Researcher: The target is a DUF3135 domain-containing protein from Acinetobacter.

Target sequence: MSFELKTTNQTQLEPATPDKKLNRLIDEIEQQKLDLAKWQQAQEQIQQQVRLKLLPIYSELHQTLFQQLEQLWDNVQNPEFSKAEQLQLDDKTAQLAKLLRHSKSLNKQQIESVQKIDEFYRQLNRQKTPPKTQ

Starting nanobody, numbered sequentially along its chain: EVQLQASGGGLVQAGGSLRLSCAASRSIPNVFFNGWYRQAPGKQRELVASIFKSGRTEYPDSVKGRFAISRDNAENTVYLQMNSLKPEDTAVYYCNTITQSLEEFWGQGTQVTVSS

Modeller: All structures and binding effects here are computed predictions, not experimental findings.

Researcher: How does leucine in place of Phe32 in the binder's CDR1 compare with the starting design, our reference?

Modeller: It probably outperforms it, and becomes the new reference. Like the phenylalanine, Leu32 rests against the target's Trp73, Val76, Gln77 and Phe120. Binder Phe33 also reaches target Leu124, though Arg56 loses its hydrogen bond to target Gln86. A smaller nonpolar side chain may fit this largely hydrophobic patch more comfortably.

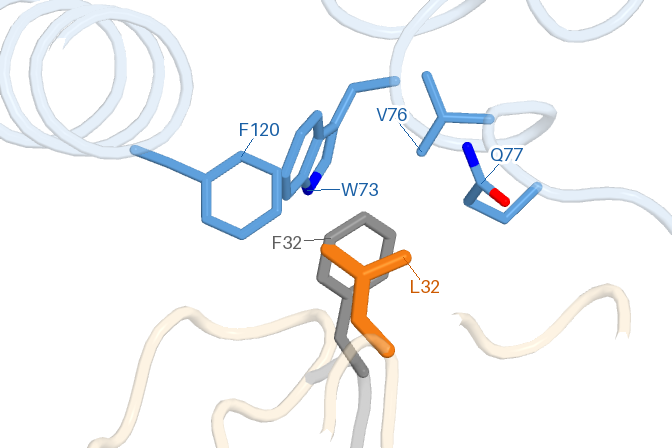
Leucine (orange) in place of Phe32 (gray), with target Trp73, Val76, Gln77 and Phe120 in blue. Here and below, any dashes link polar atoms that lie close in one sampled model; the text goes by what most predictions agree on, which may be fewer bonds.

Researcher: I need a binder at least as good as the reference. Does tryptophan in place of Glu58 in CDR2 clear that bar?

Modeller: No, it is predicted to fall far short. Glu58 forms a salt bridge with the target's Lys128, whereas the tryptophan design has no reliable placement on the target. Losing the charge pair, adding a bulky ring, or both could be responsible.

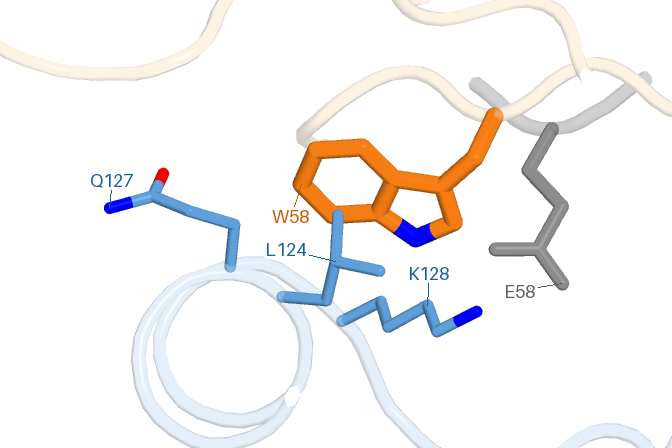
Tryptophan in place of Glu58, with target Leu124, Gln127 and Lys128.

Researcher: What does glycine in place of Lys53 in CDR2 do to complex formation?

Modeller: It is predicted to leave it about the same, so Lys53 stays. The lysine only grazes the target's Gln77, while glycine makes a backbone hydrogen bond to it. The binder shifts, and its Val31 and Gln100 gain bonds to Gln77 as Phe52 and Ser54 lose contact with it. These gains and losses may cancel.

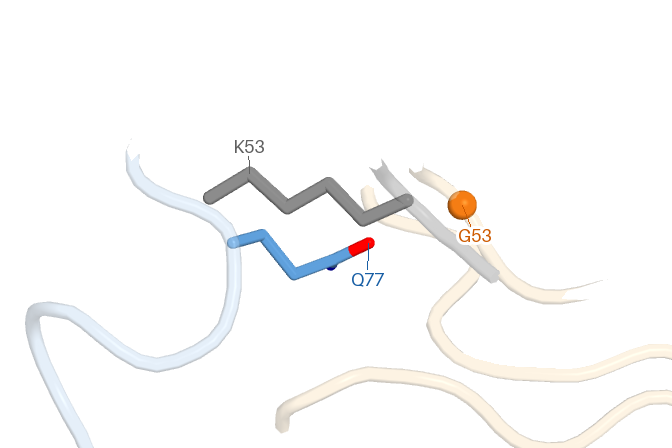
Glycine in place of Lys53, with target Gln77.

Researcher: Evaluate leucine in place of Phe52, also in CDR2.

Modeller: It probably underperforms the reference by a wide margin. Phe52 lies against the target's Gln77 and Leu124, and with leucine no convincing bound arrangement emerges. I infer that spanning those two residues takes a broad, flat ring.

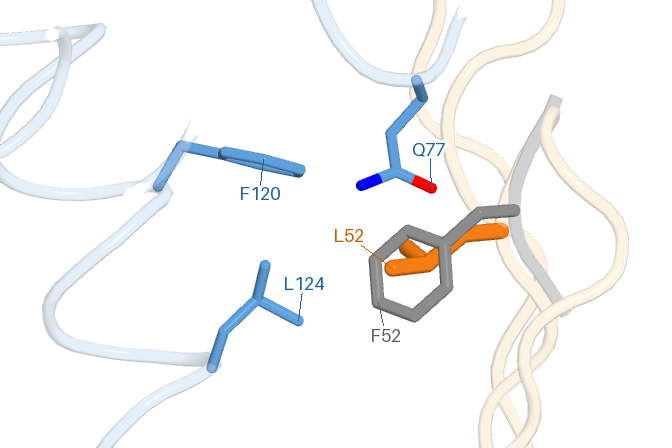
Leucine in place of Phe52, with target Gln77, Phe120 and Leu124.

Researcher: Is a design with alanine in place of Ser54 in CDR2 at least as good as the reference?

Modeller: Yes, it is predicted to match it, without replacing it. Removing the hydroxyl costs hydrogen bonds to the target's Gln77 and Gln86. Alanine still touches Gln77 and adds target Pro79, and binder Lys53 settles against Gln77, which may compensate.

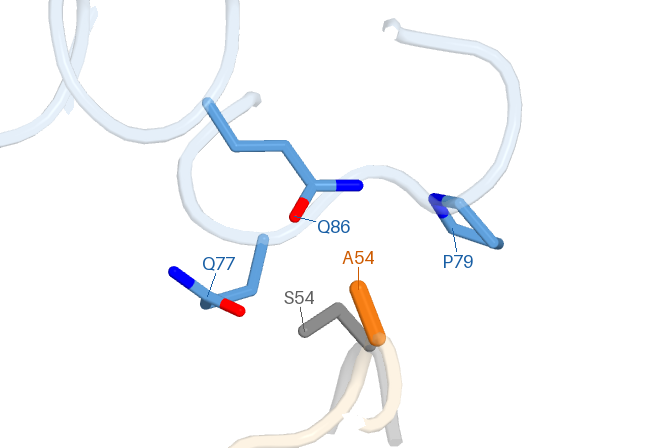
Alanine in place of Ser54, with target Gln77, Pro79 and Gln86.

Researcher: Predict how methionine in place of Phe33 in CDR1 affects complex formation.

Modeller: It is predicted to be strongly disfavoured. Phe33 covers the target's Phe120 and Leu124, a helical turn apart, and the methionine design cannot be placed with confidence. Methionine is also hydrophobic, so the ring's shape and rigidity seem to matter.

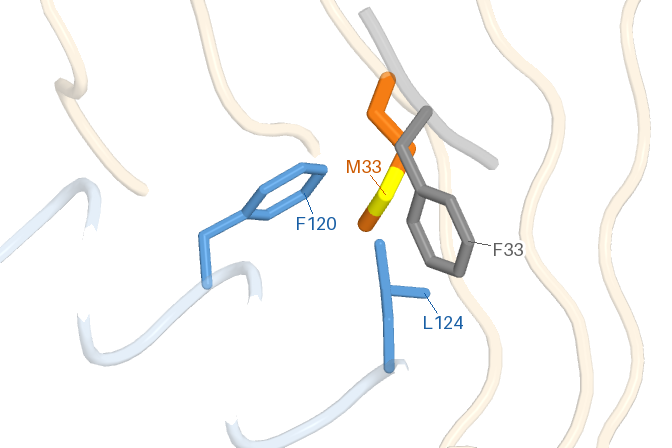
Methionine in place of Phe33, with target Phe120 and Leu124.

Researcher: How does tyrosine in place of Phe52 compare with the reference?

Modeller: It probably matches it, and Phe52 is retained. Tyrosine preserves the packing against the target's Gln77 and Leu124, while binder Arg56 picks up target Lys83. Taken with the leucine result, this suggests that the aromatic ring matters and the hydroxyl adds little.

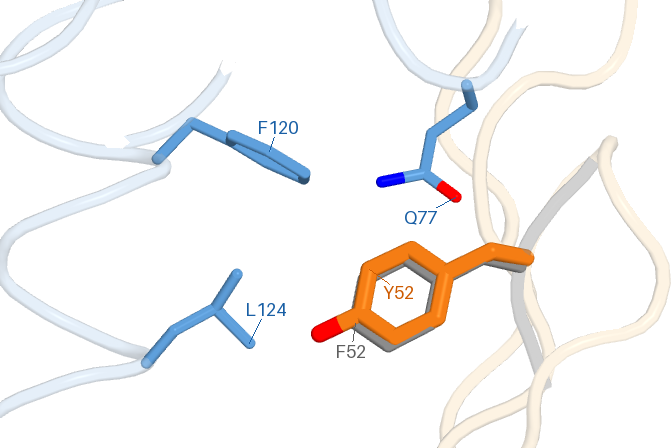
Tyrosine in place of Phe52, with target Gln77, Phe120 and Leu124.

Researcher: Take lysine in place of Arg56 in CDR2, with methionine in place of Gln100 in CDR3. Does that reach the reference's level?

Modeller: No, it is expected to fall well short, with no dependable bound structure. Arg56 lies against the target's Leu87 and forms a salt bridge with its Asp90, while Gln100 hydrogen-bonds to target Trp73. Lysine keeps the charge but lacks arginine's forked hydrogen-bonding group, and methionine lacks glutamine's amide. Either change could be the cause.

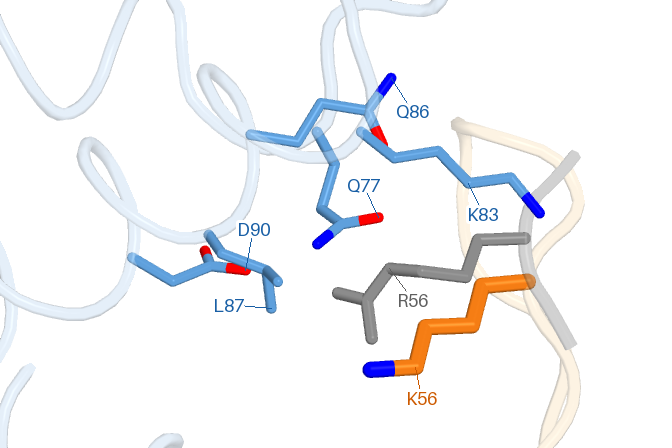
Lysine in place of Arg56, with target Lys83, Gln86, Leu87 and Asp90.

Researcher: What happens to complex formation with leucine in place of Ile98 in CDR3?

Modeller: It is predicted to be favoured, and Leu98 joins Leu32 in the reference. Isoleucine contacts the target's Phe120, but leucine reaches both Phe120 and Trp73. The binder repositions, bringing its Tyr37 against target Gln123 and its Leu102 against target Ser113. Branching farther from the backbone may let leucine fill the space between the two rings.

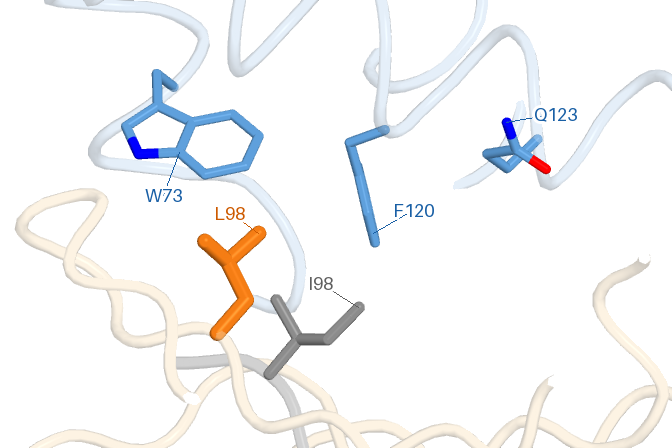
Leucine in place of Ile98, with target Trp73, Phe120 and Gln123.

Researcher: Evaluate histidine in place of Leu32 together with glycine in place of Lys53.

Modeller: This design probably outperforms the reference, and both changes are carried forward. Leu32 now touches the target's Trp73, Val76 and Gln77. Histidine trades Val76 for target Phe120 and adds a hydrogen bond to Gln77. Where Lys53 only brushes Gln77, Gly53 bonds to it through the backbone, as does binder Ser54, and Arg56 regains its bond to target Gln86.

The richer polar network may explain the gain. Glycine alone is neutral in an earlier background, but histidine never appears as a single change, so neither gets sole credit.

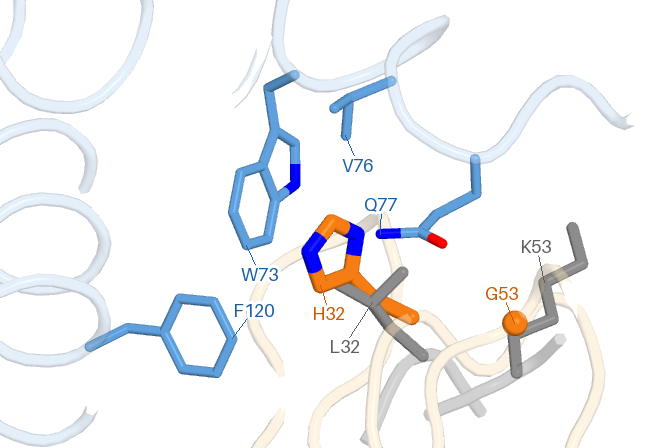
Histidine in place of Leu32 and glycine in place of Lys53, with target Trp73, Val76, Gln77 and Phe120.

Researcher: Does glycine in place of both Phe33 and Glu58 clear the bar this reference sets?

Modeller: No, the prediction puts it far below. Gly33 scarcely reaches the target's Phe120, which the ring covers. Position 58 makes only glancing contact before or after. The binder shifts, and its Ser54 loses its hydrogen bonds to target Gln77. Losing the ring is a plausible cause, given the methionine result, but the two changes are not separated here.

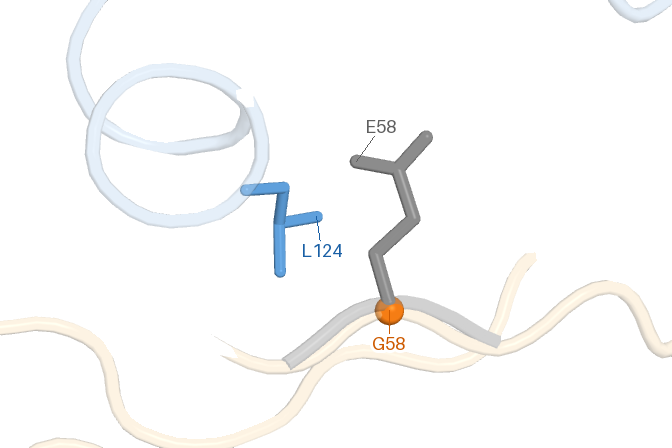
Glycine in place of Glu58, with target Leu124 and the old binder laid onto the new pose.

Researcher: Predict the effect on complex formation of phenylalanine in place of Leu102 in CDR3.

Modeller: It is predicted to be disfavoured. Both side chains meet the target's Trp73, Ser113, Lys116 and Ile117, but the backbone hydrogen bond to Lys116 disappears. The binder moves, and its Gln100 loses a bond to the Trp73 backbone. The larger ring may disturb the loop's seating, despite new contacts elsewhere with target Pro130 and Pro131.

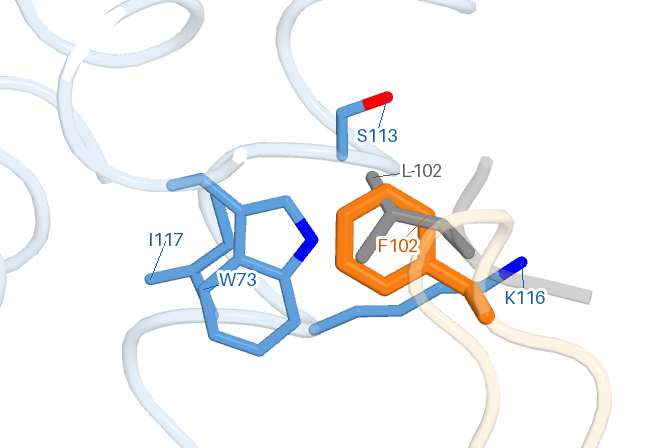
Phenylalanine in place of Leu102, with target Trp73, Ser113, Lys116 and Ile117.

Researcher: How does the binder fare with aspartate in place of Tyr59 in CDR2 and asparagine in place of Gln100?

Modeller: It probably outperforms the reference, so both changes are kept. Neither residue at 59 has lasting contact with the target. Asn100 keeps its own backbone's hydrogen bond to target Trp73 but lacks glutamine's additional bond, and binder Leu102 loses its backbone bond to target Lys116. The contacts do not explain the gain, and either change might supply it.

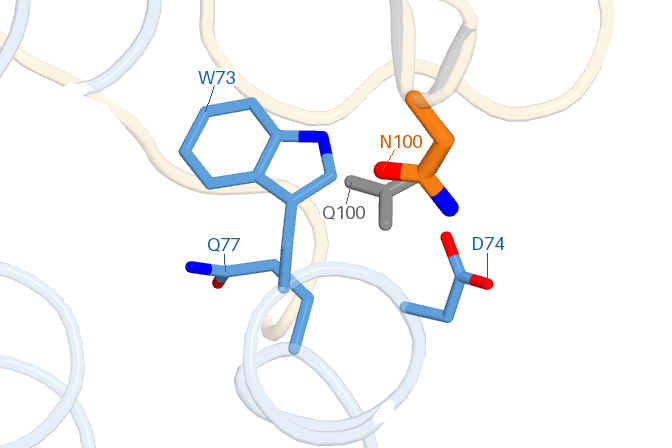
Asparagine in place of Gln100, with target Trp73, Asp74 and Gln77.

Researcher: Does arginine in place of His32, with valine in place of Leu98, at least equal the reference?

Modeller: No, it is predicted to fall a long way short. Arginine keeps histidine's packing partners, but hydrogen-bonds to the target's Trp73 backbone instead of Gln77. Valine touches target Phe120 and loses Trp73. The binder shifts, and its Phe52 and Ser54 lose some contact with Gln77. Both a weakened polar network and valine's shorter reach could contribute.

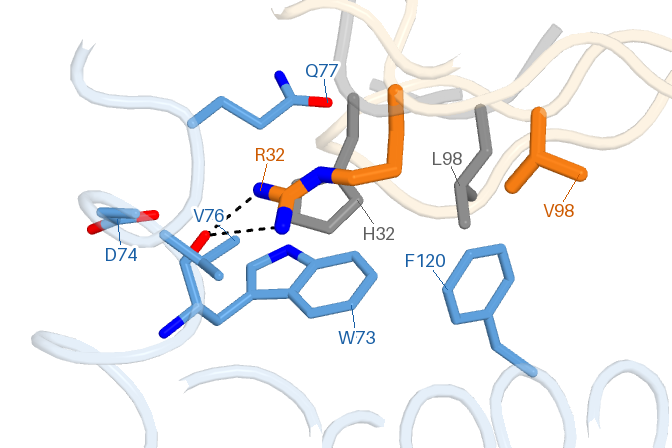
Arginine in place of His32 and valine in place of Leu98, with target Trp73, Gln77 and Phe120.

Researcher: What does asparagine in place of both Gly53 and Ser54 mean for complex formation?

Modeller: It is predicted to be disfavoured. Both positions retain their backbone bonds to the target's Gln77, and Asn54 still bonds to target Gln86. However, serine's side-chain bond to Gln77 goes, as does binder Arg56's bond to Gln86. The larger amides may fit less well here, even though binder His32 and Leu102 gain backbone bonds.

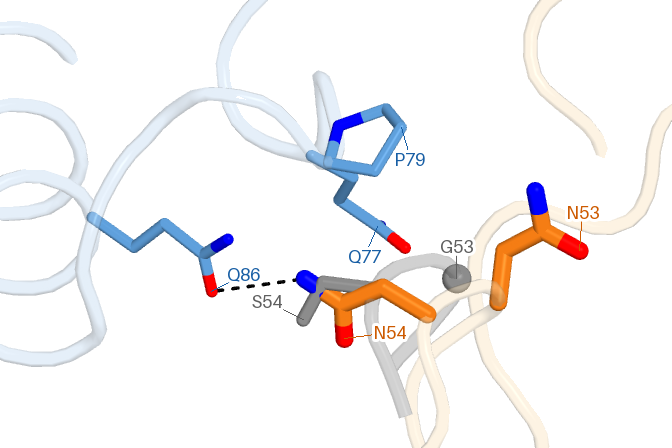
Asparagine in place of Gly53 and Ser54, with target Gln77, Pro79 and Gln86.

Researcher: Evaluate alanine in place of Leu98.

Modeller: It probably underperforms the reference severely. Leucine bridges the target's Trp73 and Phe120, while alanine holds on to neither. Binder Gly53 and Ser54 also lose their backbone bonds to target Gln77. A methyl group likely leaves a gap in the hydrophobic centre, with effects that spread to CDR2.

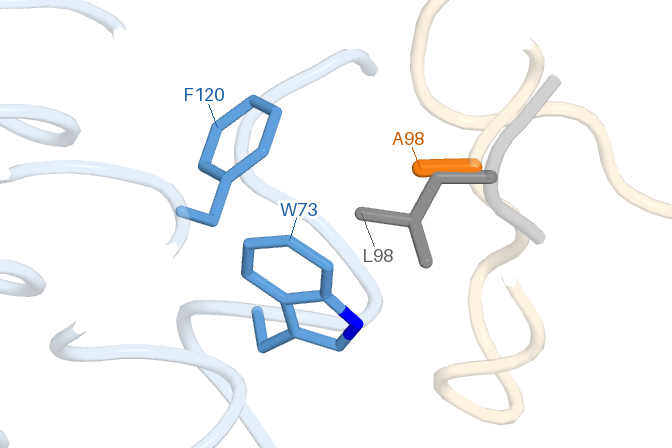
Alanine in place of Leu98, with target Trp73 and Phe120.

Researcher: Would leucine in place of Ser54 give me a binder as good as the reference?

Modeller: No, it is expected to be far weaker. Leucine keeps the backbone bond to the target's Gln77 and extends onto its Asn78 and Pro79, but cannot make serine's side-chain bonds to Gln77 and Gln86. Binder Phe52 also loses contact with Gln77. Since alanine is tolerated in an earlier background, bulk is a likelier explanation than the missing hydroxyl alone.

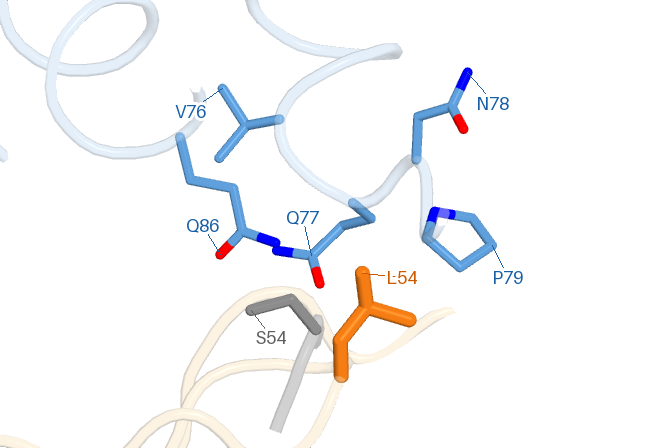
Leucine in place of Ser54, with target Gln77, Asn78, Pro79 and Gln86.

Researcher: Predict complex formation with proline in place of Gly53 and glycine in place of Ser54.

Modeller: It is predicted to be disfavoured. Proline touches the target's Gln77 but loses the backbone hydrogen bond, consistent with its lack of an amide hydrogen. Gly54 keeps none of serine's contacts with target Gln77 and Gln86, and binder His32 loses its bond to Gln77. Together, the changes appear to unravel this polar network.

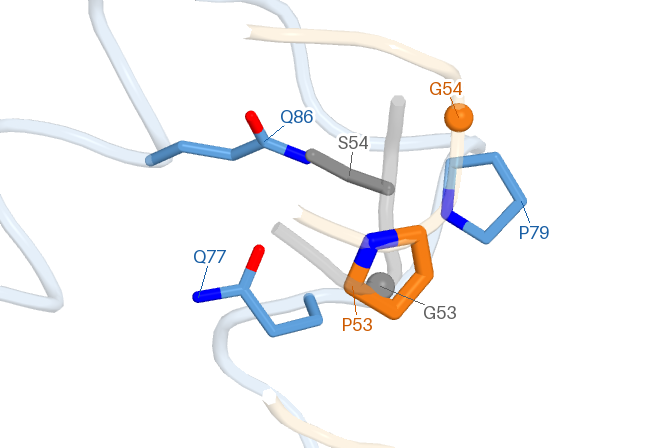
Proline in place of Gly53 and glycine in place of Ser54, with target Gln77, Pro79 and Gln86.

Researcher: Which design is best overall?

Modeller: The one carrying His32, Gly53, Asp59, Leu98 and Asn100. It is predicted to bind far better than the starting nanobody, with a confidently modelled interface.

Its sequence is: EVQLQASGGGLVQAGGSLRLSCAASRSIPNVHFNGWYRQAPGKQRELVASIFGSGRTEDPDSVKGRFAISRDNAENTVYLQMNSLKPEDTAVYYCNTLTNSLEEFWGQGTQVTVSS

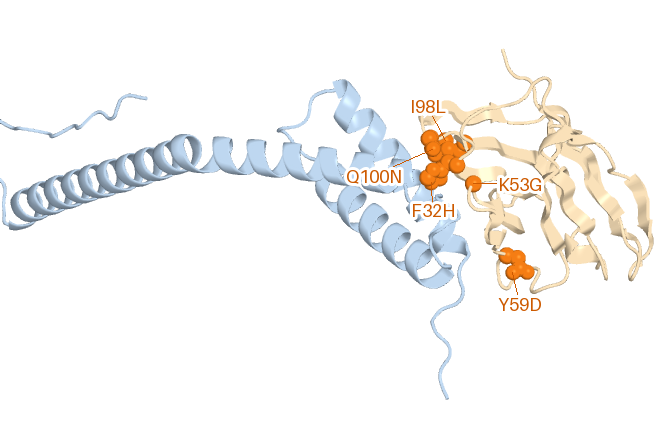
The whole final complex, with the target pale blue, the binder pale orange and side chains that differ from the start as orange spheres.

Researcher: What does this target want from a binder?

Modeller: The predictions favour closely fitted hydrophobic cover for the target's Trp73, Phe120 and Leu124. On the binder, that means phenylalanine at 33, phenylalanine or tyrosine at 52, and leucine at 98 and 102.

Around target Gln77, they favour histidine at binder position 32 together with glycine at 53, and a small residue such as serine at 54. Binder Arg56 and Glu58 supply opposite charges for target Asp90 and Lys128. Binder Asn100 holds a backbone bond to target Trp73, and is supported only as a pair with Asp59.

They argue against removing the rings at 33 or 52, shortening 98, and adding bulk at 54, 58 or 102. Paired changes involving arginine at 32, proline or asparagine at 53, or lysine at 56 with methionine at 100 are also disfavoured, though their individual effects remain uncertain.